# Reading an Interface: A Minibinder Against a FlgN Family Protein

A single glutamate catches the eye on this target. It sits on a helix with leucines and methionines close by, and in the starting design two binder side chains, an arginine and a tyrosine, both reach it. A negative charge beside greasy neighbors poses the question for these notes: which side chains suit a surface that is partly charged and partly oily?

The target is a FlgN family protein from Thermanaerovibrio, and the sequence may be one domain of it. FlgN proteins are known as chaperones in bacterial flagellum assembly. The binder is a helical minibinder of 88 residues.

Target sequence: MRADPDALKSRVEGLIDQEMAIYSALGGLIDREAQCVSDRDMEGLMEVLKEKQSYISRQEELLDLWREVAVSLGVSGGRESSAFWAAISSKVGERGFNDLVLKVNQVRQMAASLLDREREVQGELESHLSELRAKLIQMRNGRQVIRGYGG

Starting binder sequence: MSERARRLYRRAEEALRDPRVSGRRRRAIIYILIMLLLMEEYGVLDIPDDVYRDILRFLDEGEMTDPAVLLRLGSRAFRRIARRRRRR

Predicted structure:
């Protein structure tokens, strides 16, 4: 059974819209994650990680829905392949495809920004770890200087 | 640092040296290390048997199955760290 072009366009738009909402929420959570570590707010951090996992699980469910679209189009590649988007273009027509391209570009930009922010936060966390290590080494070295190093 | 904390710290540091460790797993290991170091700073020594076992399993088996492990460690560390923060 062939999908109605308008139904296919609406389904793809819906998937993109859901993905954008997830990425927006994850962006806020990533910022809160870094802030909680900086503030030593471990309770807040645990709530952020729980919420992040929930959104990550929803993203994984969306990937399954994208696969279903690929199956319905008879293509083996996912949304990252040119064949997938060529099949979409063929079914929805030029005007429908142009509308989708704008949203696709937007969600790809959000995904790229999210990955960049995750890398920044990773660096901040590794700096916090390094600071804590140094602090505890200084405390131990102070005691070791008085007694000398045992080894 | 208690014997358990020292062992977890060593195993977590060893896990971080593996260049294949990235993404969510690397971040979780960093959080374990941060929590252990904060526990040492504030004199929190005890790690319950079940928390200890779960963290070792996570470090050995490579997958963070859910945030419950971090929640359990963080909940105990948070309570004791908050109590050691001075207030009048």
């Amino acid at each position: 059974m062939r999908a109605d072009p308008d139904a296919l366009k609406s389904r793809v738009e819906g998937l993109i819209d859901q993905e954008m909402a997830i990425y927006s929420a994850l962006g806020g959570l990533i910022d809160r994650e870094a802030q909680c570590v900086s503030d030593r707010d471990m309770e807040g951090l645990m709530e952020v990680l729980k919420e992040k996992q929930s959104y990550i699980s929803r993203q994984e469910e969306l990937l399954d829905l994208w696969r279903e679209v690929a199956v319905s189009l008879g293509v083996s590649g996912g949304r990252e392949s040119s064949a997938f988007w060529a099949a979409i273009s063929s079914k929805v027509g030029e005007r429908g495809f142009n509308d989708l391209v704008l949203k696709v570009n937007q969600v790809r930009q959000m995904a790229a920004s999210l990955l960049d922010r995750e890398r920044e936060v990773q660096g901040e966390l590794e700096s916090h770890l390094s600071e804590l290590r140094a602090k505890l080494i200084q405390m131990r070295n102070g005691r070791q200087v008085i007694r000398g190093y045992g080894g | 640092m208690s014997e358990r904390a020292r062992r977890l710290y060593r195993r977590a540091e060893e896990a971080l040296r593996d260049p294949r460790v990235s993404g969510r797993r690397r971040r979780a290991i960093i959080y374990i290390l941060i929590m252990l170091l904060l526990m040492e700073e504030y004199g929190v020594l005890d790690i319950p048997d079940d928390v200890y076992r779960d963290i070792l399993r996570f470090l050995d088996e490579g997958e963070m199955t859910d945030p419950a492990v971090l929640l359990r460690l963080g909940s105990r560390a948070f309570r004791r760290i908050a109590r050691r923060r001075r207030r009048r």

The glutamate is the target's Glu33. In the starting design, binder residues Arg27 and Tyr31 meet it from helix 2, which supplies most of the interface. Helix 1 adds Tyr9 and Glu13, both on the target's Arg133, and helix 4 adds Pro67, Leu71 and Phe78.

Structures and effects on binding alike come from a model; nothing here has been measured in the laboratory. Each variant is compared with the template, meaning the best design so far. A variant that ranks better becomes the new template; otherwise the template stays.

## Leu33Lys with Leu71Pro

Two substitutions come together. On the binder's helix 2, Leu33 packs on the target's Leu129; on helix 4, Leu71 packs on Met46. Lysine replaces the first and proline the second.

Predicted binding is far weaker. The model finds no placement it trusts, so the new contacts cannot be read. Proline commonly disrupts helices and lysine brings charge to a greasy contact, so either may contribute; the pair cannot be separated.

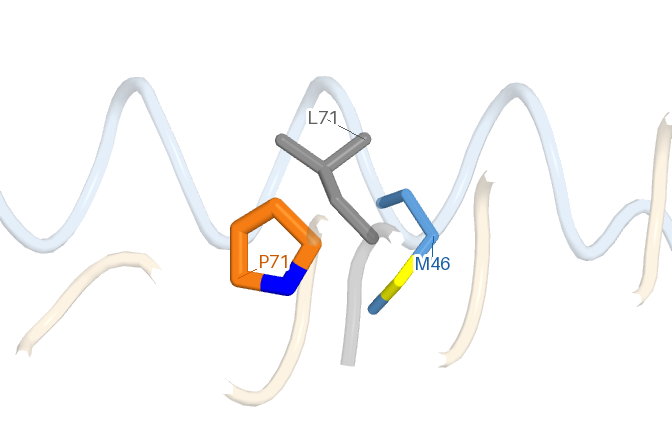
Close-up of Leu71Pro, with the old side chain in gray, the new one in orange and the target's Met46 in blue. Here and below, any dashes link polar atoms that lie close in one sampled model; the description keeps to bonds found in a majority of the models.

## Glu13Leu with Leu70Met

Glu13 on helix 1 forms a salt bridge with the target's Arg133. Leu70 on helix 4 only grazes Met46. The substitutions are leucine at 13 and methionine at 70.

This variant ranks far worse, again without a dependable pose. Leucine cannot pair with an arginine's charge, which may matter here, but the methionine arrives at the same time and the blame stays shared.

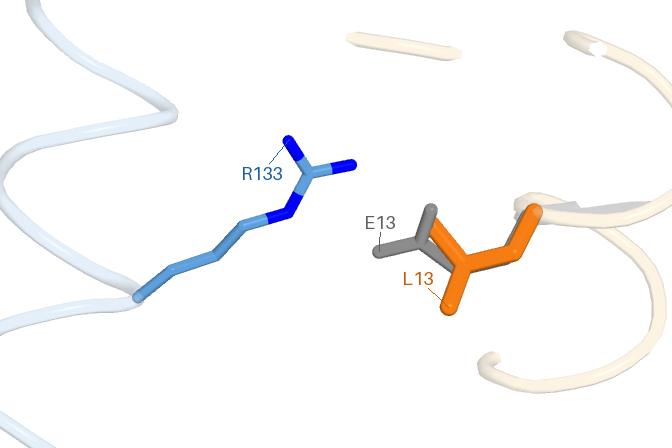
Close-up of Glu13Leu, the variant laid onto the earlier design's pose, with the target's Arg133 drawn.

## Arg27Leu

Arg27 is the busiest residue on helix 2. It forms salt bridges with the target's Glu33 and Glu118, hydrogen-bonds to Gln122 and to the backbone of Glu118, and packs on Val121, Gln122 and Leu125. Its one awkward neighbor is Lys52, of like charge. Leucine takes its place.

The substitution is computed to be unfavorable. Leu27 keeps only its packing on Gln122. The likely reason is charge: a leucine leaves two glutamates without their partner.

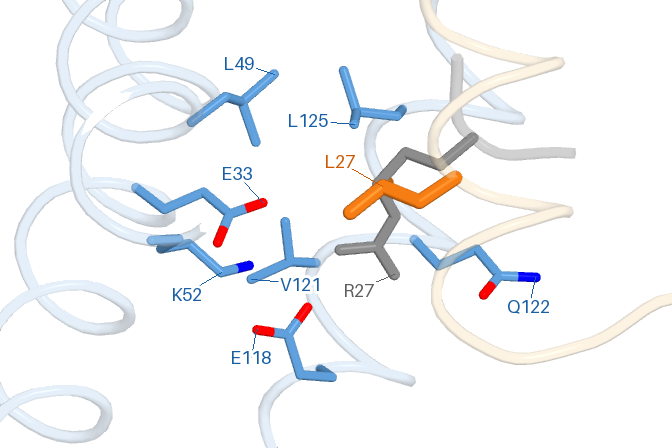
Close-up of Arg27Leu, with the target's Glu33, Leu49, Lys52, Glu118, Val121, Gln122 and Leu125 drawn.

## Glu40Gln

Near the end of helix 2, Glu40 packs on the target's Leu136 and makes no salt bridge in this template. Glutamine is nearly the same size but uncharged.

The substitution is predicted to be neutral, and the template stands. Gln40 touches Leu136 only lightly. Since the glutamate's charge had no partner here, losing it plausibly costs little.

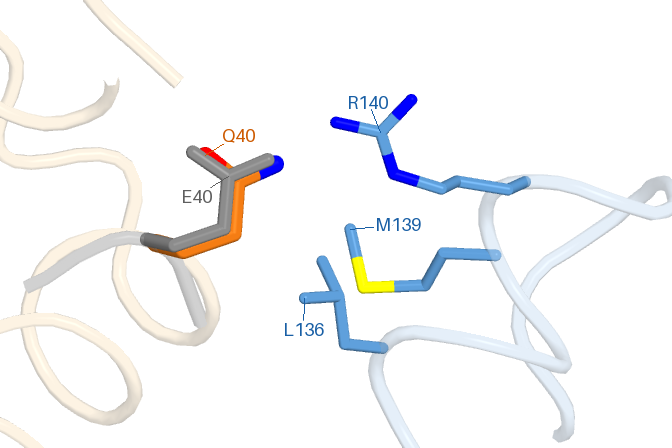
Close-up of Glu40Gln, with the target's Leu136, Met139 and Arg140 drawn.

## Tyr31Thr

Tyr31, in the middle of helix 2, hydrogen-bonds to the target's Glu33 and packs on Leu45, Leu49 and Leu125. Threonine keeps a hydroxyl but gives up the aromatic ring.

Predicted affinity falls sharply, and the model no longer offers a pose worth reading. Threonine is probably too small to fill the space the ring occupied among the leucines.

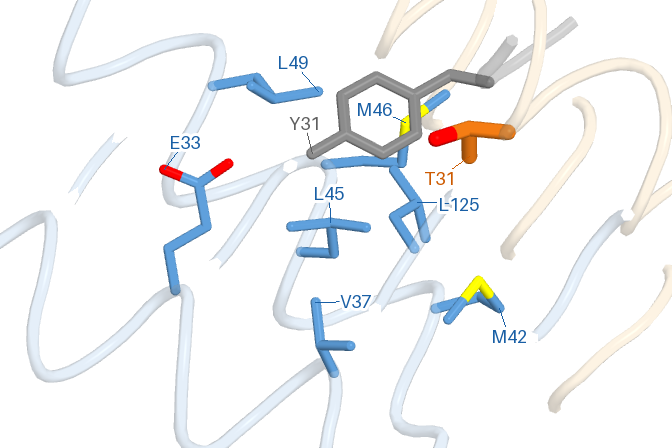
Close-up of Tyr31Thr, with the target's Glu33, Val37, Met42, Leu45, Met46, Leu49 and Leu125 drawn.

## Met35Leu with Leu71Tyr

Met35 on helix 2 packs on the target's Met42, and Leu71 on helix 4 packs on Met46. Here leucine replaces the methionine, and tyrosine replaces the leucine.

Predicted binding is stronger, so both substitutions enter the template. Tyr71 hydrogen-bonds to Glu43 and packs on Glu43 and Met46, while Leu35 makes only slight contact with Met42 and Met46. Tyr31 also gains packing on Met46. A tyrosine can serve a polar and a greasy neighbor at once, which may help, but the pair is tested only as a pair.

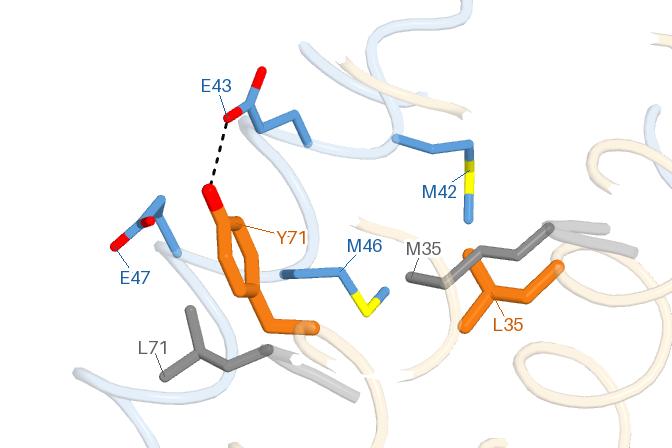
Close-up of Leu71Tyr and Met35Leu, with the target's Met42, Glu43, Met46 and Glu47 drawn.

## Glu41Leu

Glu41, late on helix 2, packs on the target's Lys135 and forms a salt bridge with it. The substitution is leucine.

The variant ranks worse. Leu41 turns to Met139 instead, a reasonable greasy contact, but the salt bridge is gone. Its loss is the likely cost.

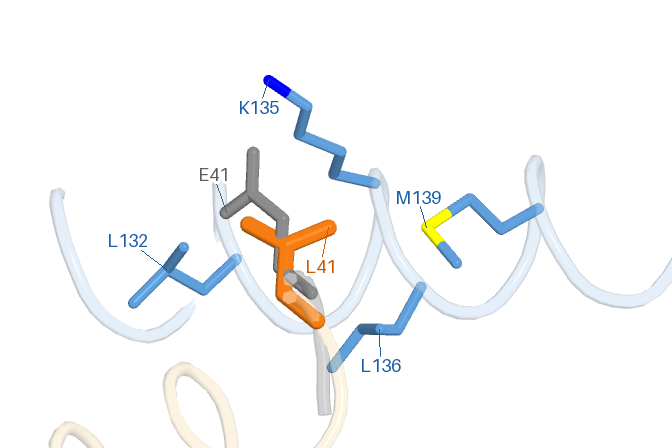
Close-up of Glu41Leu, with the target's Leu132, Lys135, Leu136 and Met139 drawn.

## Ile30Thr

In the current template Ile30, on helix 2, packs on the target's Leu125 and Glu126. Threonine is smaller and carries a hydroxyl.

This substitution is predicted to be beneficial and joins the template. Thr30 hydrogen-bonds to Gln122 and still packs on Leu125. Nearby, Arg26 now packs on Gln122 and Tyr31 on Met42. The inference is that a small polar side chain suits this mixed spot better than a purely greasy one.

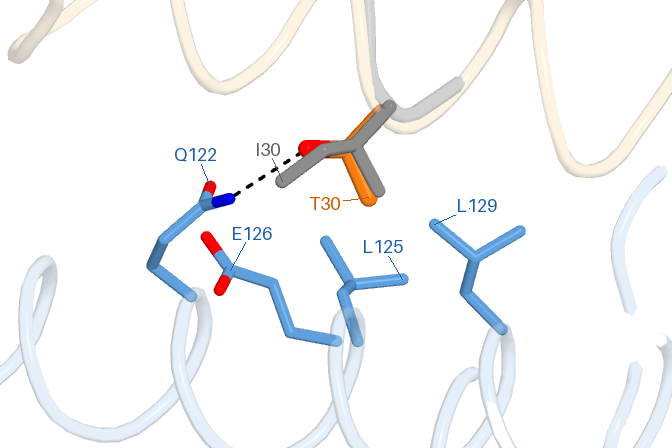
Close-up of Ile30Thr, with the target's Gln122, Leu125, Glu126 and Leu129 drawn.

## Tyr31Glu with Leu37Phe

Tyr31 now packs on the target's Met42, Leu45, Met46, Leu49 and Leu125, besides its hydrogen bond to Glu33. Leu37, further along helix 2, packs on Leu132, Arg133 and Leu136. Glutamate replaces the first, phenylalanine the second.

Predicted binding is far weaker, and the binder sits in a different pose. Glu31 now packs on Leu132 and Phe37 on Met46. A glutamate would face the like charge of Glu33 in the old arrangement, a plausible reason for the move, though Phe37 may share in it.

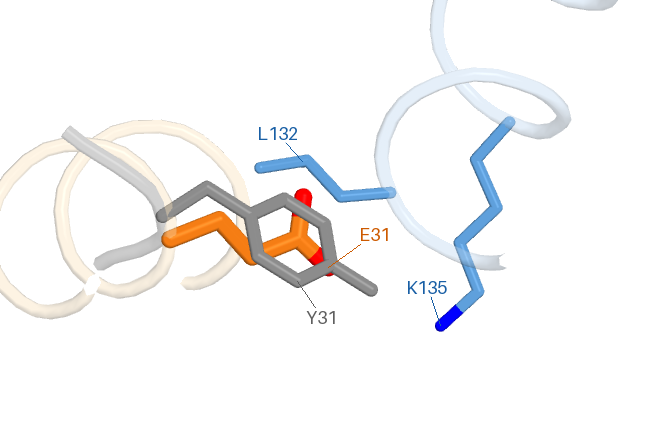
Close-up of Tyr31Glu, the old binder laid onto the new pose, with the target's Leu132 and Lys135 drawn.

## Arg24Phe

At the start of helix 2, Arg24 packs on the target's Ile56. Phenylalanine swaps a charged side chain for an aromatic one.

The substitution is computed to be unfavorable. Yet Phe24 keeps Ile56 and adds Leu49, so the contacts do not explain the result.

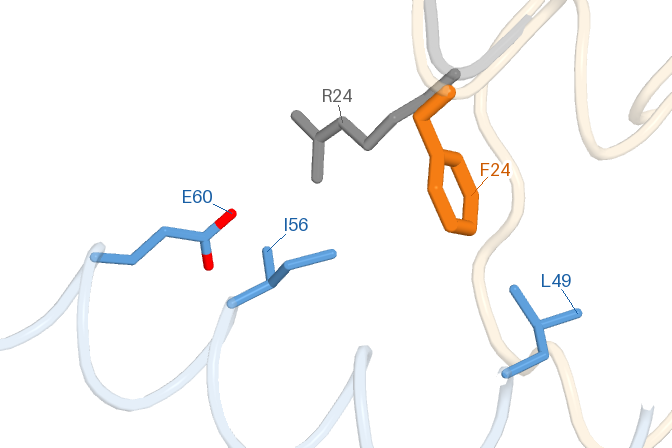
Close-up of Arg24Phe, with the target's Leu49, Ile56 and Glu60 drawn.

## Thr30Ile with Leu35Met

This variant returns two helix 2 positions to their starting residues while keeping Tyr71. Thr30 hydrogen-bonds to the target's Gln122 and packs on Leu125; Leu35 just grazes Met46.

Predicted affinity falls by a large margin. Ile30 packs on Leu125, Glu126 and Leu129, and Met35 on Met46, so greasy contact grows locally. The hydrogen bond to Gln122 disappears, however, as does the one from Tyr9 to Arg133. Losing polar contacts may outweigh the added packing, though the two substitutions cannot be told apart.

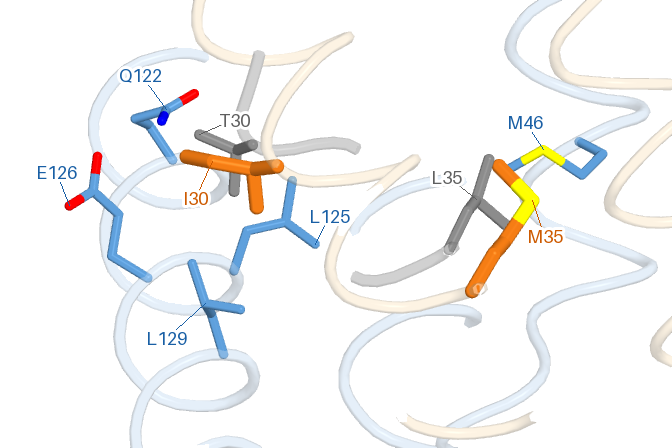
Close-up of Thr30Ile and Leu35Met, with the target's Met46, Gln122, Leu125, Glu126 and Leu129 drawn.

## Arg85Tyr

Arg85 lies near the end of helix 4 and has no steady contact with the target. Tyrosine replaces it.

The variant ranks worse. Tyr85 brushes the target's Arg40, while elsewhere Tyr71 loses its hydrogen bond to Glu43 and Tyr31 its packing on Met42. Those losses fit the result, but why a change at 85 should cause them is unclear.

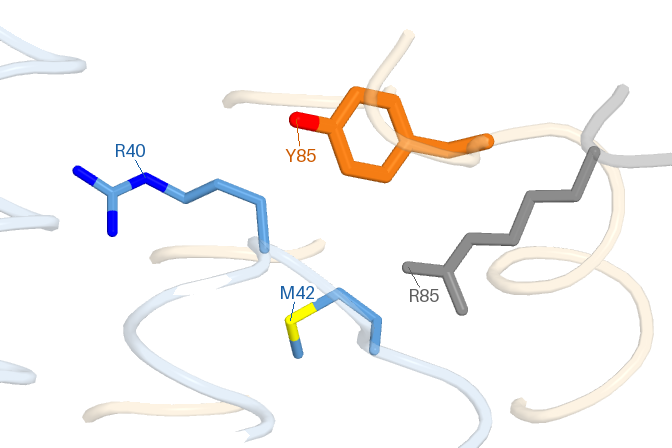
Close-up of Arg85Tyr, the old binder laid onto the new pose, with the target's Arg40 and Met42 drawn.

## Arg27Trp with Leu70Phe

Arg27 still holds the target's Glu33 and Glu118, and Leu70 packs on Met46. The substitutions put a large aromatic side chain at each position.

Together they are predicted to be deleterious. Trp27 hydrogen-bonds to Glu33 and packs on Glu33, Leu45, Leu49 and Leu125; Phe70 packs on Leu49. But Tyr31 loses its hydrogen bond to Glu33 and its packing on Leu49 and Leu125. Tryptophan seems to take over the tyrosine's contacts without replacing the arginine's charge, though Phe70 may also play a part.

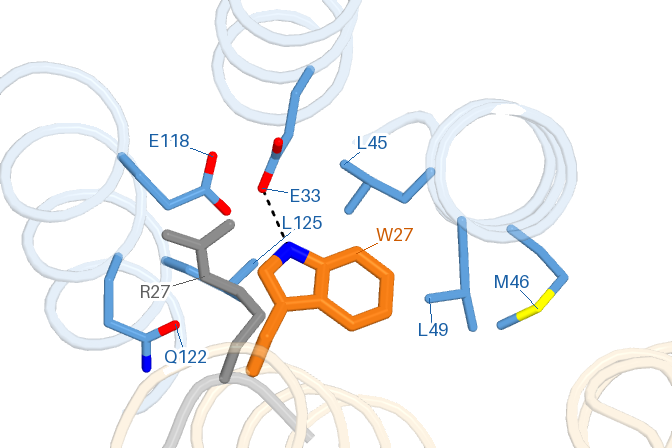
Close-up of Arg27Trp, with the target's Glu33, Leu45, Met46, Leu49, Glu118, Gln122 and Leu125 drawn.

## Arg26Asn

Arg26 on helix 2 packs on the target's Gln122 and forms a salt bridge with Glu126. Asparagine is shorter and neutral.

Predicted binding is much weaker. Asn26 makes only faint contact with Gln122, and nothing replaces the salt bridge. Lost charge and lost reach are both plausible causes.

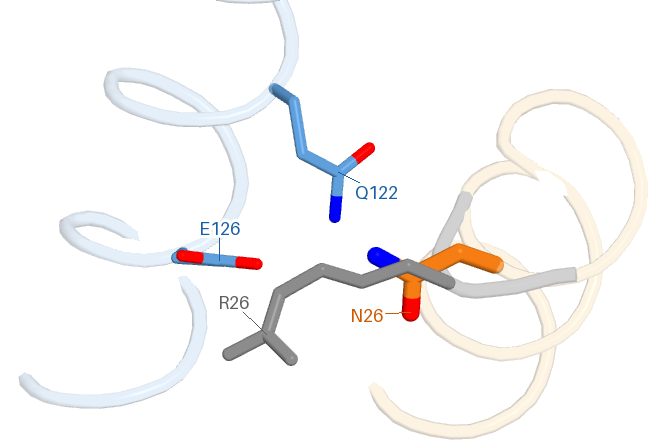
Close-up of Arg26Asn, with the target's Gln122 and Glu126 drawn.

## Ile34Val with Pro67Leu

Ile34 on helix 2 packs on the target's Met42, His128, Leu129 and Leu132. Pro67 on helix 4 packs on Leu49, Lys50 and Gln53. Valine and leucine replace them.

This variant ranks worse. Val34 loses His128, as its smaller size might suggest. Leu67 loses Lys50 but gains a hydrogen bond from its own backbone to Gln53. Tyr31 also gives up both methionines. Which substitution does the harm remains open.

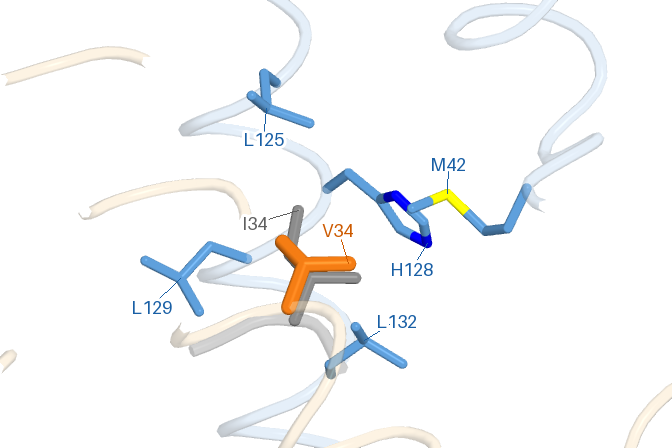
Close-up of Ile34Val, with the target's Met42, Leu125, His128, Leu129 and Leu132 drawn.

## Tyr31Arg

Tyr31 again holds the target's Glu33 and its ring of methionines and leucines. Arginine offers positive charge in exchange for aromatic bulk.

The substitution is computed to be highly unfavorable, and the pose shifts. Arg31 forms salt bridges with Glu33 and Glu118 and a hydrogen bond to Gln122, but lies near the like-charged Lys52, and Arg27 loses its own salt bridge with Glu33. New charge pairing apparently does not repay the lost greasy packing.

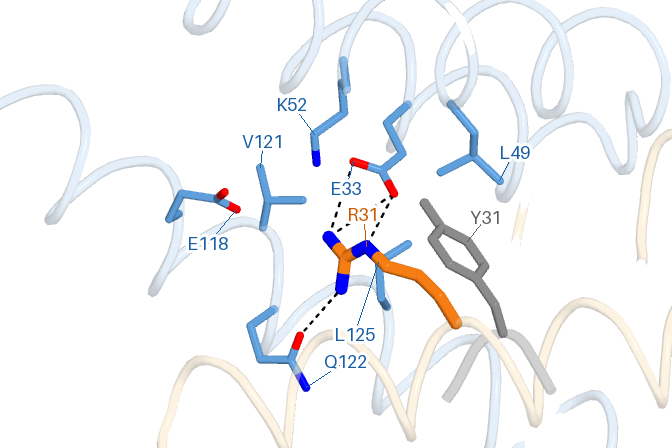
Close-up of Tyr31Arg, with the target's Glu33, Leu49, Lys52, Glu118, Val121, Gln122 and Leu125 drawn.

## Leu16Glu

Leu16 on helix 1 makes slight contact with the target's Leu129 and Arg133. Glutamate brings a negative charge.

Predicted affinity is essentially unchanged, and the template stays. Glu16 forms a salt bridge with Arg133, but Arg26 loses its own with Glu126. The gain and the loss may roughly cancel.

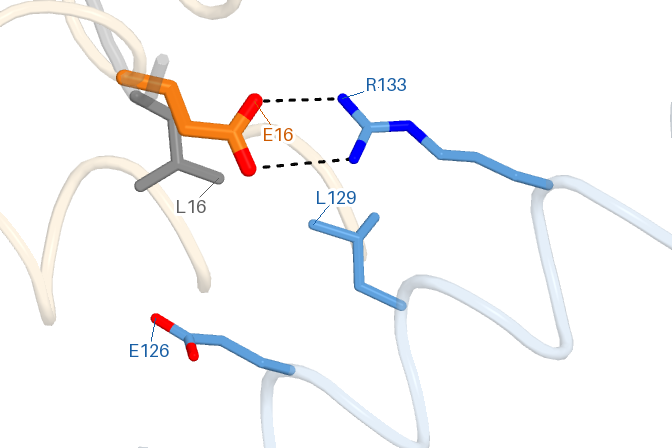
Close-up of Leu16Glu, with the target's Glu126, Leu129 and Arg133 drawn.

## Arg24Lys with Arg85Ile

Arg24 packs on the target's Ile56, and Arg85 has no steady contact. Lysine preserves the charge at 24; isoleucine removes it at 85.

Predicted binding is weaker, and the pose shifts. Lys24 only skims Gln53 and Ile56, Ile85 finds no steady contact, and Tyr31 loses both methionines. The thinner contact at 24 may contribute, but the pairing leaves this uncertain.

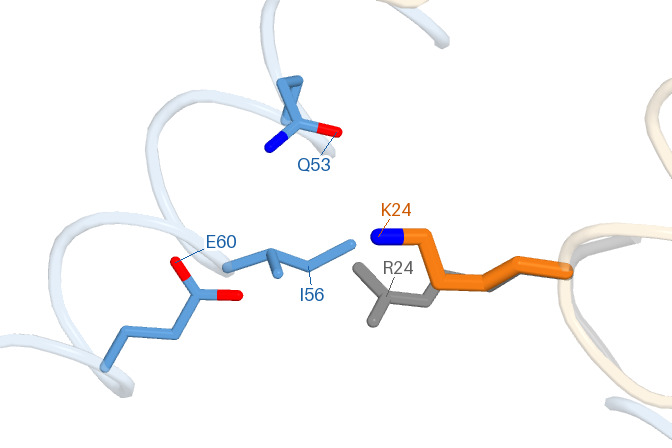
Close-up of Arg24Lys, with the target's Gln53, Ile56 and Glu60 drawn.

## The Best Design

The template that remains carries Ile30Thr, Met35Leu and Leu71Tyr, and it ranks far better than the starting design by computation.

Final binder sequence: MSERARRLYRRAEEALRDPRVSGRRRRAITYILILLLLMEEYGVLDIPDDVYRDILRFLDEGEMTDPAVLYRLGSRAFRRIARRRRRR

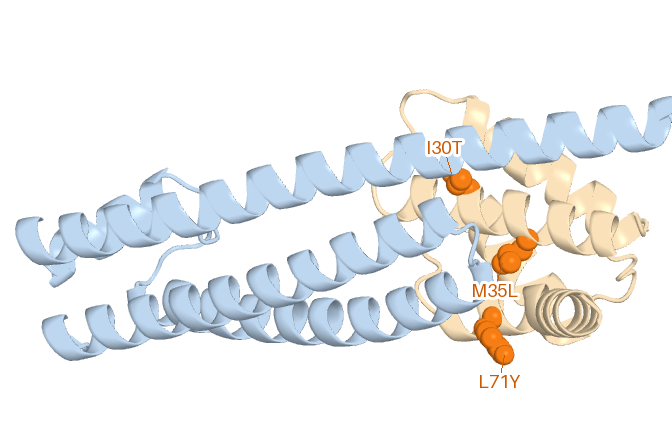
The whole final complex, with the target in pale blue, the binder in pale orange and the side chains that differ from the start as orange spheres.

## What This Target Wants

The predictions favor a helix 2 that alternates charge with greasy bulk. At 31 they favor tyrosine, which joins Glu33 to the methionines and leucines around it; threonine and arginine each fare far worse alone, as does glutamate in a pair. At 27 they favor arginine, between Glu33 and Glu118. Leucine alone is worse there, and so is tryptophan in a pair.

Arginine at 26, facing Glu126, and glutamate at 41, facing Lys135, also look worth keeping. Arginine is preferred at 24, for reasons the contacts leave unclear. At 30, a small polar side chain that reaches Gln122 and still packs on Leu125 is favored over isoleucine.

Greasy side chains at 33, 34 and 37 cover Leu129 and Leu132, although their replacements were tried only in pairs. On helix 4, tyrosine at 71 suits Glu43 and Met46, with its credit shared with leucine at 35. On helix 1, glutamate at 13 matches Arg133, again on paired evidence. Positions 16 and 40 look tolerant, though 40 was tested before its glutamate gained a modelled salt bridge with Arg140.

What to avoid, then, is removing a charge that has a partner, or trading the central tyrosine for something small or charged. Proline within helix 4 is also a poor bet. Extra contacts alone are no guarantee: several variants gain packing and still rank worse. Whether any of these designs truly binds remains unknown.